User: The binder covers a short helix, the edge of a strand and nearby loops on primosomal replication protein N from Betaproteobacteria. It is an antibody Fv, with heavy (HC) and light (LC) chains each numbered sequentially.

Target: MLTGKLLELAALRYTPAGIPALNFRIVHHSQQVEAGSPRLVECEMPALALGQTALLLAGAKPGDALRLTGFLAAKSLKSRTPVLHVNEIEFLEGIDHGI

Starting design: VH: QVQLVQSGAEVKKPGSSVKVSCKASGGISSFAFYGWVRQAPGQGLEWVGSVFQGFGDANYARKFQGRVTITADKSSNIAYMELTSLRFEDTAVYYCARSRLKVRPGEGPHIIYYFTVWGQGTTVTVSS VL: QSALTQPPSASGSPGQSVTISCTGTYNDPDYYDDASWYQQHAGKVPKLMIFEDSKRSSGVPDRFSGSKSGNTASLTVSGLQAEDEADYYCSSYDNDNKIYVFGGGTKLTVL

Modelled complex:
């Protein structure tokens, strides 16, 4: 599960099976406790949505706050860059939860 | 935080119409639902209908179908509920409520929504 | 058409536990979406307490818990306090018919 703000969206595309696909990036900011010490965390995560979630997300805007659940997988057989494959998405509001 | 502020109380005659507004403010998402829920004196909560802010799709409880129109103005962050052909039993407090959009994967979109933010309510009194 | 059935009242003494049931009575008793629970004090607006069957809203005490088994959702209030005296409503979204449904409500009295 990852919370963050929508950073950028690629153009909507379709898989060979005709399934809508949308690549996007999310930026996460938070404050965590690691080994008893506070730590500011910032990271970007590339993500992929498929199906109806991709169609919905294509209408979203940079800066929208999201909560994503899914699994990590390599971008390709030749690239080990992790991509978050989204299977659940929530559009958050008025949240100051340490993104 | 997200806040919902509704228009003021209304007194209406049977057969007339009422239009209640609901302004959202705070860190609002591009996608959410506005729901309208009423409560007659001494009675429980009754869902009237909802509108999806993203595409403007609206759904209504069967008993209100044909008498209610629920809309959302994306640019102003104002939702409206208009109820026509008012009857004495329409006397109630009408709440505006807002739900985040949550989508689970499945054969079709499985929408999960629940009303996280409520307006203060608008009393509509139908009397002759 | 979906319906959610709640007992009209429930009661308990301070420190006890009370469970309020919410049963789907429509077409397919094994098929009803996630349950939510709302609290409403007299003269106040409703407040979301539980969503997605068992998740507590922000700021809701641990003594409020939700569960679901079959077509019946349950709200349990443990360690009852006087401030828990309120009306409680279950609700669910029917994804097939695209309607939102509230139960009839339960008046919880703290004795």
């Amino acid at each position: 599960m990852l919370t963050g703000k929508l950073l950028e969206l690629a153009a909507l595309r379709y898989t060979p099976a005709g399934i809508p696909a949308l690549n996007f990036r999310i930026v996460h900011h938070s404050q965590q406790v690691e080994a008893g010490s506070p730590r500011l965390v910032e990271c970007e995560m590339p993500a992929l949505a498929l199906g109806q979630t991709a169609l919905l997300l294509a209408g979203a805007k940079p800066g929208d706050a999201l909560r994503l659940t899914g699994f990590l997988a390599a971008k390709s057989l030749k690239s080990r860059t992790p991509v978050l494959h989204v299977n659940e998405i929530e559009f958050l509001e008025g949240i100051d939860h340490g993104i | 935080q997200v806040q919902l502020v509704q228009s003021g109380a209304e007194v209406k005659k049977p057969g007339s119409s009422v239009k209640v507004s609901c302004k959202a403010s705070g860190g609002i998402s591009s996608f959410a639902f506005y729901g309208w829920v009423r409560q007659a004196p001494g009675q429980g909560l009754e869902w009237v209908g909802s509108v999806f802010q993203g595409f403007g799709d609206a759904n209504y409880a069967r008993k209100f179908q044909g008498r209610v129109t629920i809309t959302a103005d994306k640019s102003s962050n104002i939702a409206y509920m208009e109820l026509t052909s008012l009857r004495f039993e329409d006397t109630a407090v009408y709440y505006c409520a807002r739900s985040r959009l949550k989508v689970r994967p499945g054969e079709g979109p499985h929408i999960i929504y629940y009303f996280t933010v409520w307006g203060q309510g608008t009393t509509v009194t139908v009397s002759s | 058409q979906s319906a959610l059935t709640q007992p009209p009242s429930a009661s308990g003494s301070p420190g006890q536990s009370v469970t309020i049931s919410c049963t789907g009575t429509y077409n397919d008793p094994d098929y009803y979406d996630d349950a939510s629970w709302y609290q409403q004090h007299a003269g106040k607006v409703p407040k979301l307490m539980i969503f997605e069957d068992s998740k507590r809203s922000s700021g809701v005490p641990d003594r409020f818990s939700g569960s679901k088994s079959g077509n019946t959702a349950s709200l349990t209030v443990s360690g009852l306090q006087a401030e828990d005296e309120a009306d409680y409503y279950c609700s669910s979204y029917d994804n097939d018919n695209k309607i939102y449904v509230f139960g009839g409500g339960t008046k919880l009295t703290v004795l």

What holds them together?

Advisor: HC loops lay hydrophobic side chains against the helix, pair backbones with the strand and meet several acidic residues. Every structure here, and every gain, loss or tie, is computed rather than measured.

User: The first step is HC Ser30→Arg with Gly108→Pro. Ser30 hydrogen-bonds to target Asp64, while Gly108 has no steady contact.

Advisor: The pair is expected to help and becomes the best design so far, which the next substitutions build on. Arg30 forms a salt bridge with Asp64 and lies against target Lys61. Charge pairing may explain the gain, though Pro108 could contribute without touching the target.

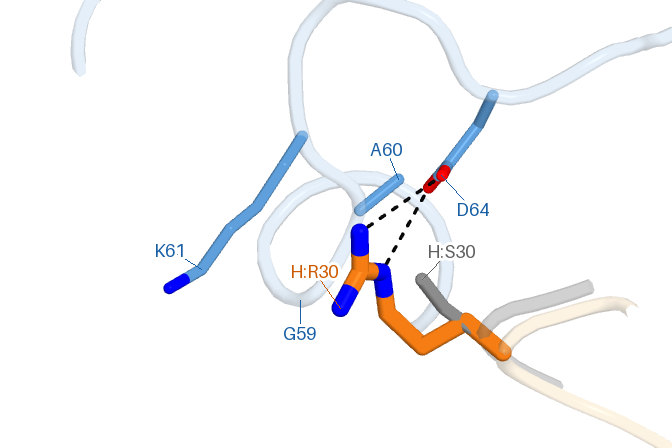
HC Ser30→Arg near target Lys61 and Asp64, with the old side chain gray, the new one orange and target residues blue. Here and below, any dashes link polar atoms that lie close in one sampled model; a bond that most other predictions lack is treated as absent in the text.

User: What about HC Ile28→Lys with Leu101→Phe? Ile28 grazes target Glu93; Leu101 contacts target Leu56 and Phe91, pairing backbones with the latter.

Advisor: This is predicted to bind far worse. No reliable pose emerges, so neither substitution can be singled out.

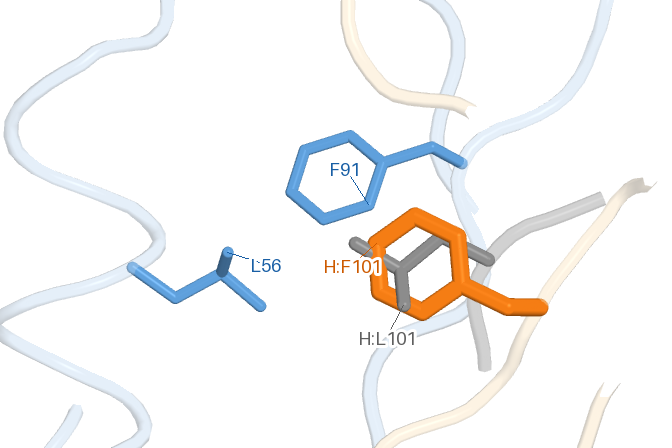
HC Leu101→Phe beside target Leu56 and Phe91.

User: And HC Ile28→Lys with Lys102→Tyr? Lys102 rests against target Glu90 and salt-bridges Glu88.

Advisor: It is expected to hurt badly, again leaving the pose uncertain. Tyrosine gives up a charge suited to those glutamates, but Lys28 is common to both setbacks.

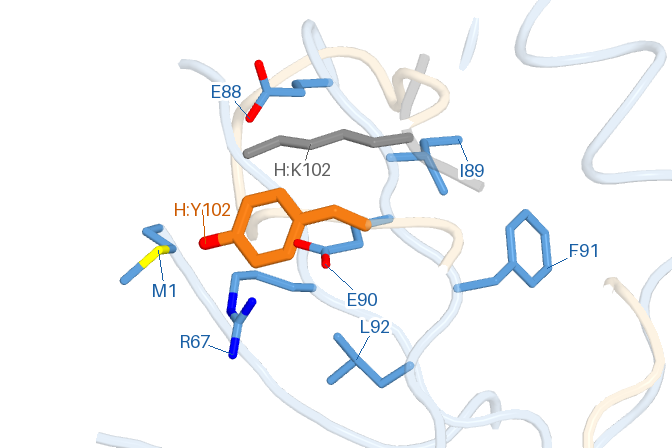
HC Lys102→Tyr, overlaid on the earlier pose, near target Glu88 and Glu90.

User: Next is HC Pro105→Ala. The proline sits against target Asn87.

Advisor: The change is predicted to be beneficial and is kept. Ala105 retains that contact and adds a backbone hydrogen bond to Asn87, probably because alanine has the amide hydrogen that proline lacks.

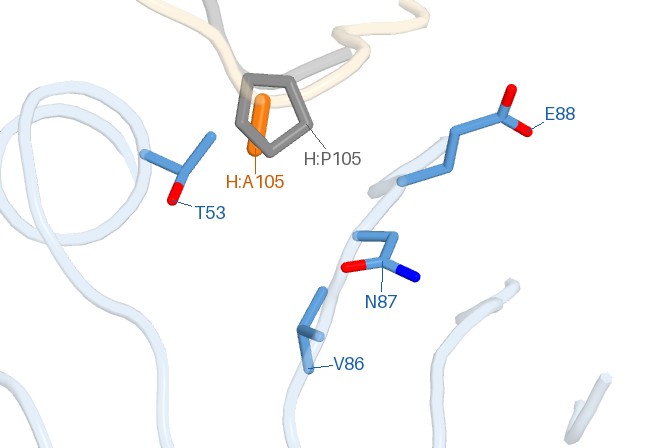
HC Pro105→Ala beside target Asn87 and Glu88.

User: How about HC Arg30→Ser with Phe52→Leu? Arg30 meets target Lys61 and Asp64, and Phe52 touches target Leu56.

Advisor: Predicted binding is much worse. Ser30 hydrogen-bonds to Asp64 without the charge pairing, and Leu52 loses steady contact. Either loss could matter.

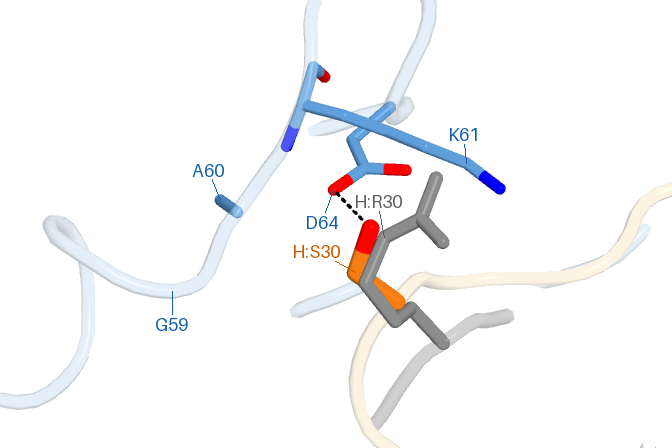
HC Arg30→Ser near target Lys61 and Asp64.

User: HC Phe31 covers target Leu56, Gly59, Ala60 and Phe91. What does Phe31→His do?

Advisor: It is predicted to be strongly deleterious. Histidine hydrogen-bonds to target Asp64 but keeps only Phe91 of the original four, suggesting that a polar bond cannot replace nonpolar coverage here.

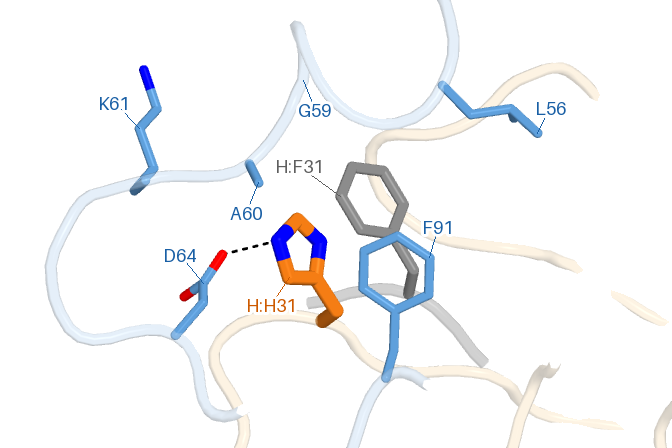
HC Phe31→His among target Leu56, Gly59, Ala60, Asp64 and Phe91.

User: Suppose HC Arg30→Ser, at target Asp64, comes with Gln53→Arg, where the glutamine has no stable contact.

Advisor: That is expected to hurt greatly. Arg53 finds no partner, Ser30 offers only hydrogen bonds, and HC contacts with target Glu93 and Leu56 thin out. The missing salt bridge is again a suspect.

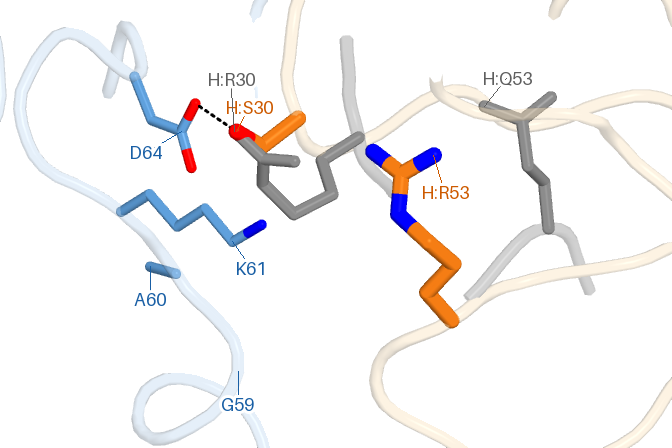
HC Arg30→Ser, paired with Gln53→Arg, with target Lys61 and Asp64 drawn.

User: What of HC Ser29→Asp? The serine touches target Glu93 and bonds to it through the backbone.

Advisor: The variant is predicted to bind far worse and has no dependable pose. A carboxylate beside Glu93 would plausibly be repelled.

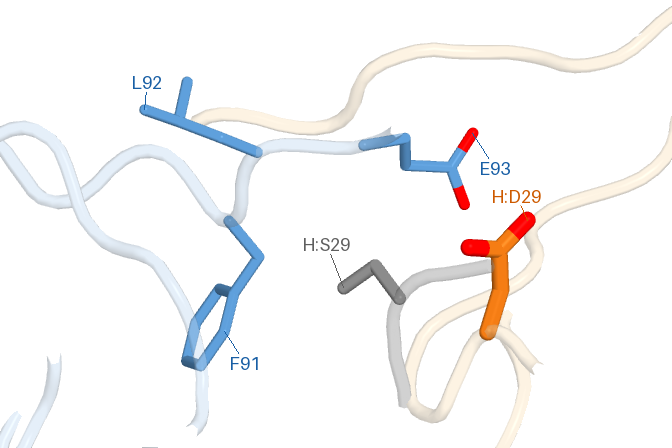
HC Ser29→Asp, overlaid on the earlier pose, near target Phe91, Leu92 and Glu93.

User: Now take HC Arg30→Thr with Arg104→Gly. These arginines salt-bridge target Asp64 and Glu88, respectively.

Advisor: Together they are predicted to be highly deleterious. Thr30 hydrogen-bonds to target Lys61 and Asp64, while Gly104 only skims the surface. Losing two charge pairs is the likely cost.

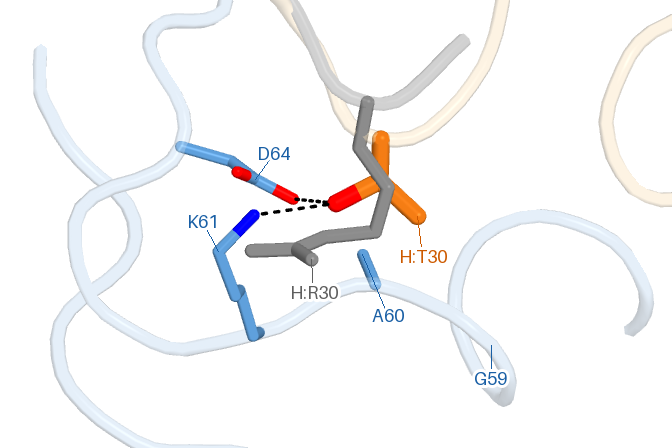
HC Arg30→Thr near target Lys61 and Asp64.

User: And HC Phe31→Leu with Tyr114→Val? Phe31 spans the patch between target Leu56 and Phe91; Tyr114 brushes target Glu90.

Advisor: This step is expected to hurt a great deal. Leu31 keeps target Gly59, Ala60 and Phe91 but misses Leu56, and Val114 makes no lasting contact. Histidine also missed Leu56, so phenylalanine's reach may matter.

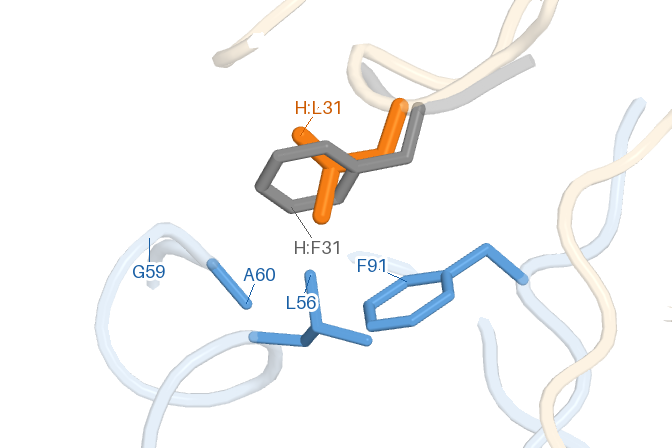
HC Phe31→Leu among target Leu56, Gly59, Ala60 and Phe91.

User: What about HC Ile28→Thr with Ser29→Asn? Both original residues border target Glu93, Ile28 only lightly.

Advisor: The design is predicted to bind much worse, with no trustworthy pose to explain why. Every replacement of Ile28 so far has fared badly, though always alongside another change.

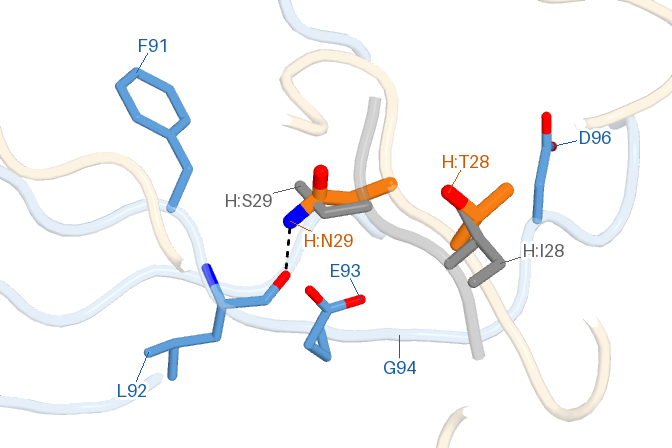
HC Ile28→Thr and Ser29→Asn near target Phe91, Glu93 and Gly94.

User: Consider HC Ser29→Asn with Phe55→Tyr. Ser29 bonds to target Glu93, and Phe55 leans on target Leu56.

Advisor: This combination is expected to help and is carried forward. Asn29 touches target Leu92 and hydrogen-bonds to Glu93 and the target Phe91 backbone, while Tyr55 stays on Leu56. A neutral amide can donate bonds that aspartate cannot, which may contribute. The result also shifts suspicion for the previous step toward Thr28.

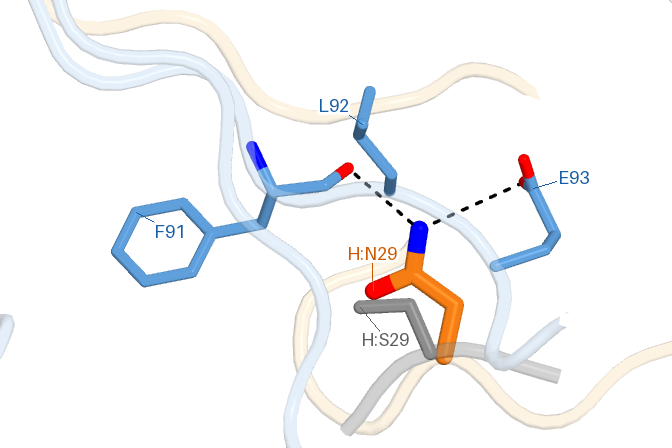
HC Ser29→Asn beside target Phe91, Leu92 and Glu93.

User: HC Phe52 and Tyr55 both touch target Leu56. How do Phe52→Tyr and Tyr55→Leu fare?

Advisor: They are predicted to be severely deleterious. Tyr52 scarcely reaches Leu56 and HC Leu55 loses contact, probably leaving the helix poorly covered. LC Glu52 also ends up near the like-charged target Glu90.

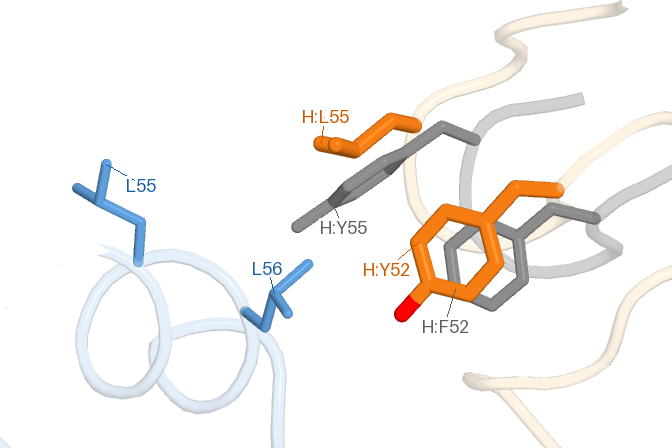
HC Phe52→Tyr and Tyr55→Leu near target Leu55 and Leu56.

User: What about HC Arg100→Lys? The arginine salt-bridges target Glu90 and Glu93, touches Leu92 and lies near Arg67.

Advisor: Predicted binding is far worse, and the pose becomes unreliable. The charge is unchanged, so arginine's longer reach and broad guanidinium group may be what counts.

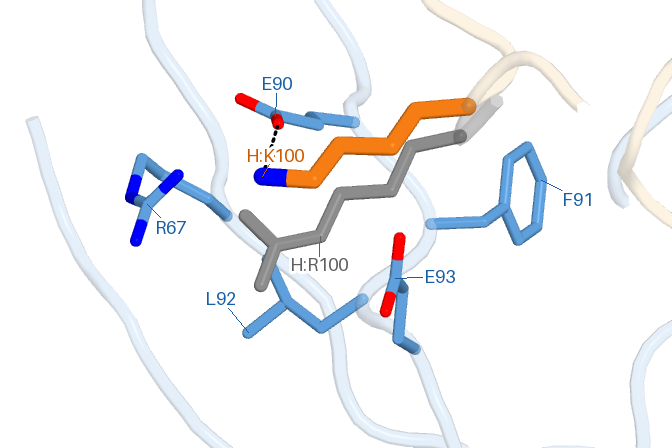
HC Arg100→Lys amid target Arg67, Glu90, Leu92 and Glu93.

User: Then comes HC Pro109→Leu. The proline contacts target Gln52.

Advisor: It is predicted to bind better, giving a new best design so far. Leu109 reaches target Gln52, Thr53 and Leu56, and HC Glu107 gains a hydrogen bond to Gln52. Wider coverage of the helix likely outweighs HC Phe52 slipping off Leu56.

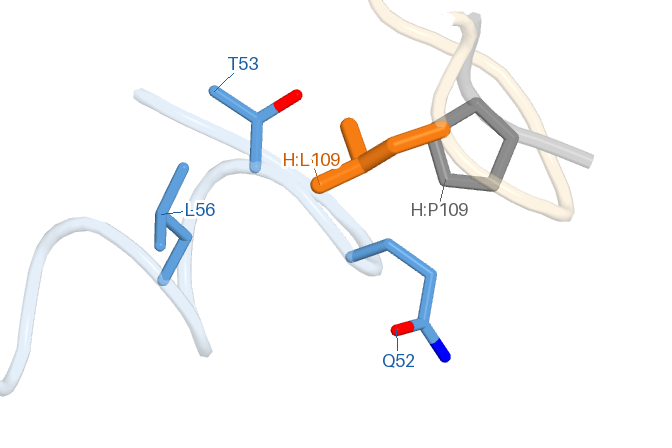
HC Pro109→Leu against target Gln52, Thr53 and Leu56.

User: And HC Leu109→Ile with Tyr114→His? Leu109 covers those three helix residues; Tyr114 just grazes target Glu90.

Advisor: The pair is predicted to be neutral and is not adopted. Ile109 keeps target Gln52 and Thr53 and adds a backbone-mediated bond to Gln52, perhaps offsetting the loss of Leu56. His114 has no steady contact.

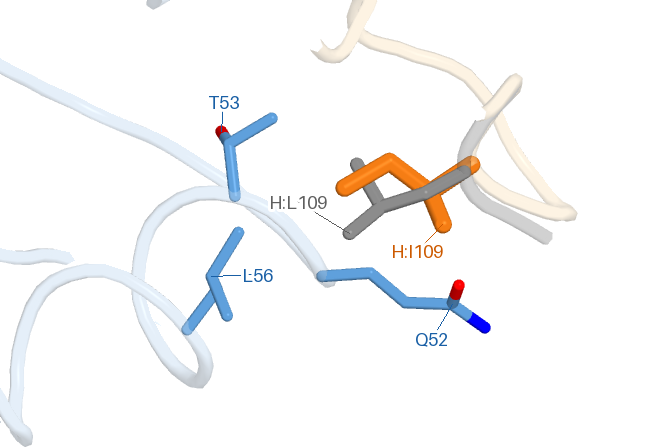
HC Leu109→Ile beside target Gln52, Thr53 and Leu56.

User: What of HC Gly27→Met with Glu107→Tyr? Gly27 skims target Glu93, Gly94 and Ile95, and Glu107 hydrogen-bonds to target Gln52.

Advisor: They are expected to make little difference, so both are left behind. Met27 takes over HC Ile28's backbone bond to Gly94, and Tyr107 touches Gln52 without hydrogen bonds. The trades appear to cancel.

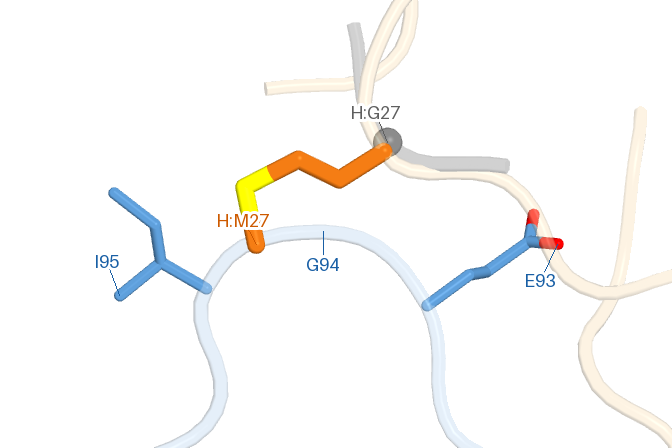
HC Gly27→Met near target Glu93, Gly94 and Ile95.

User: How about HC Gly54→Val with Ile111→Tyr? Neither original residue touches the target consistently.

Advisor: This step is expected to help and is kept. Val54 settles against target Gly59, Tyr111 brushes target Leu56, and HC Phe52 returns to Leu56. Valine may fill the space that Gly59, lacking a side chain, leaves open, though neither substitution is isolated. Meanwhile HC Arg100 loses its salt bridge to target Glu90, and HC Leu101 leaves Leu56.

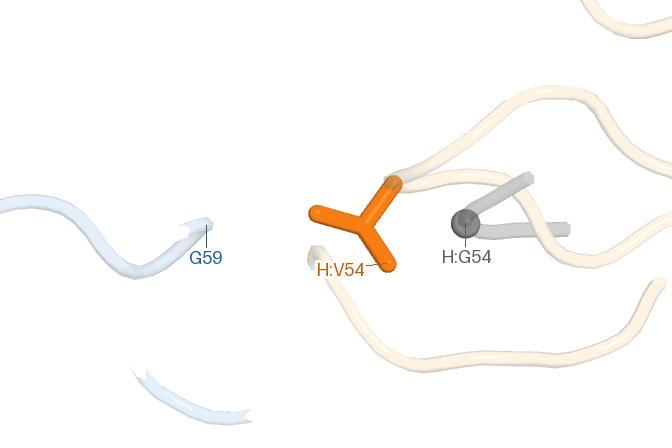
HC Gly54→Val beside target Gly59.

User: Which design is best overall?

Advisor: That last one, predicted to bind far better than the start, with a confidently modelled interface. It carries HC Ser29→Asn, Ser30→Arg, Gly54→Val, Phe55→Tyr, Pro105→Ala, Gly108→Pro, Pro109→Leu and Ile111→Tyr.

Final design: VH: QVQLVQSGAEVKKPGSSVKVSCKASGGINRFAFYGWVRQAPGQGLEWVGSVFQVYGDANYARKFQGRVTITADKSSNIAYMELTSLRFEDTAVYYCARSRLKVRAGEPLHYIYYFTVWGQGTTVTVSS VL: QSALTQPPSASGSPGQSVTISCTGTYNDPDYYDDASWYQQHAGKVPKLMIFEDSKRSSGVPDRFSGSKSGNTASLTVSGLQAEDEADYYCSSYDNDNKIYVFGGGTKLTVL

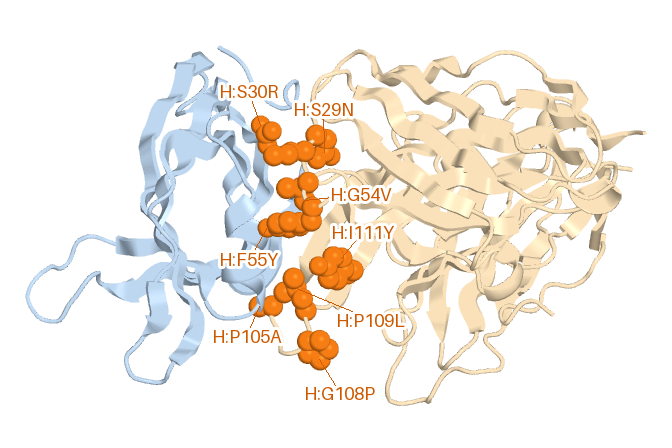
The final complex, target pale blue and binder pale orange, with side chains that differ from the start as orange spheres.

User: So what does this target want from a binder?

Advisor: The predictions favor nonpolar coverage of the target helix around Leu56 and Gly59, supplied by HC Phe31, Phe52, Val54, Tyr55 and leucine or perhaps isoleucine at 109. They favor positive side chains facing the acids: HC Arg30 at target Asp64, Lys102 and Arg104 at Glu88, and Arg98 and Arg100 at Glu93. Along the target strand, HC Leu101, Val103 and Ala105 pair backbones with Phe91, Ile89 and Asn87, while neutral HC Asn29 bonds to Phe91 and Glu93.

The predictions argue against aspartate at HC 29, histidine at 31, lysine at 100 and proline at 105. On the less certain evidence of paired substitutions, they also discourage replacing HC Ile28, removing the salt-bridging charges or shrinking the aromatic side chains over the helix.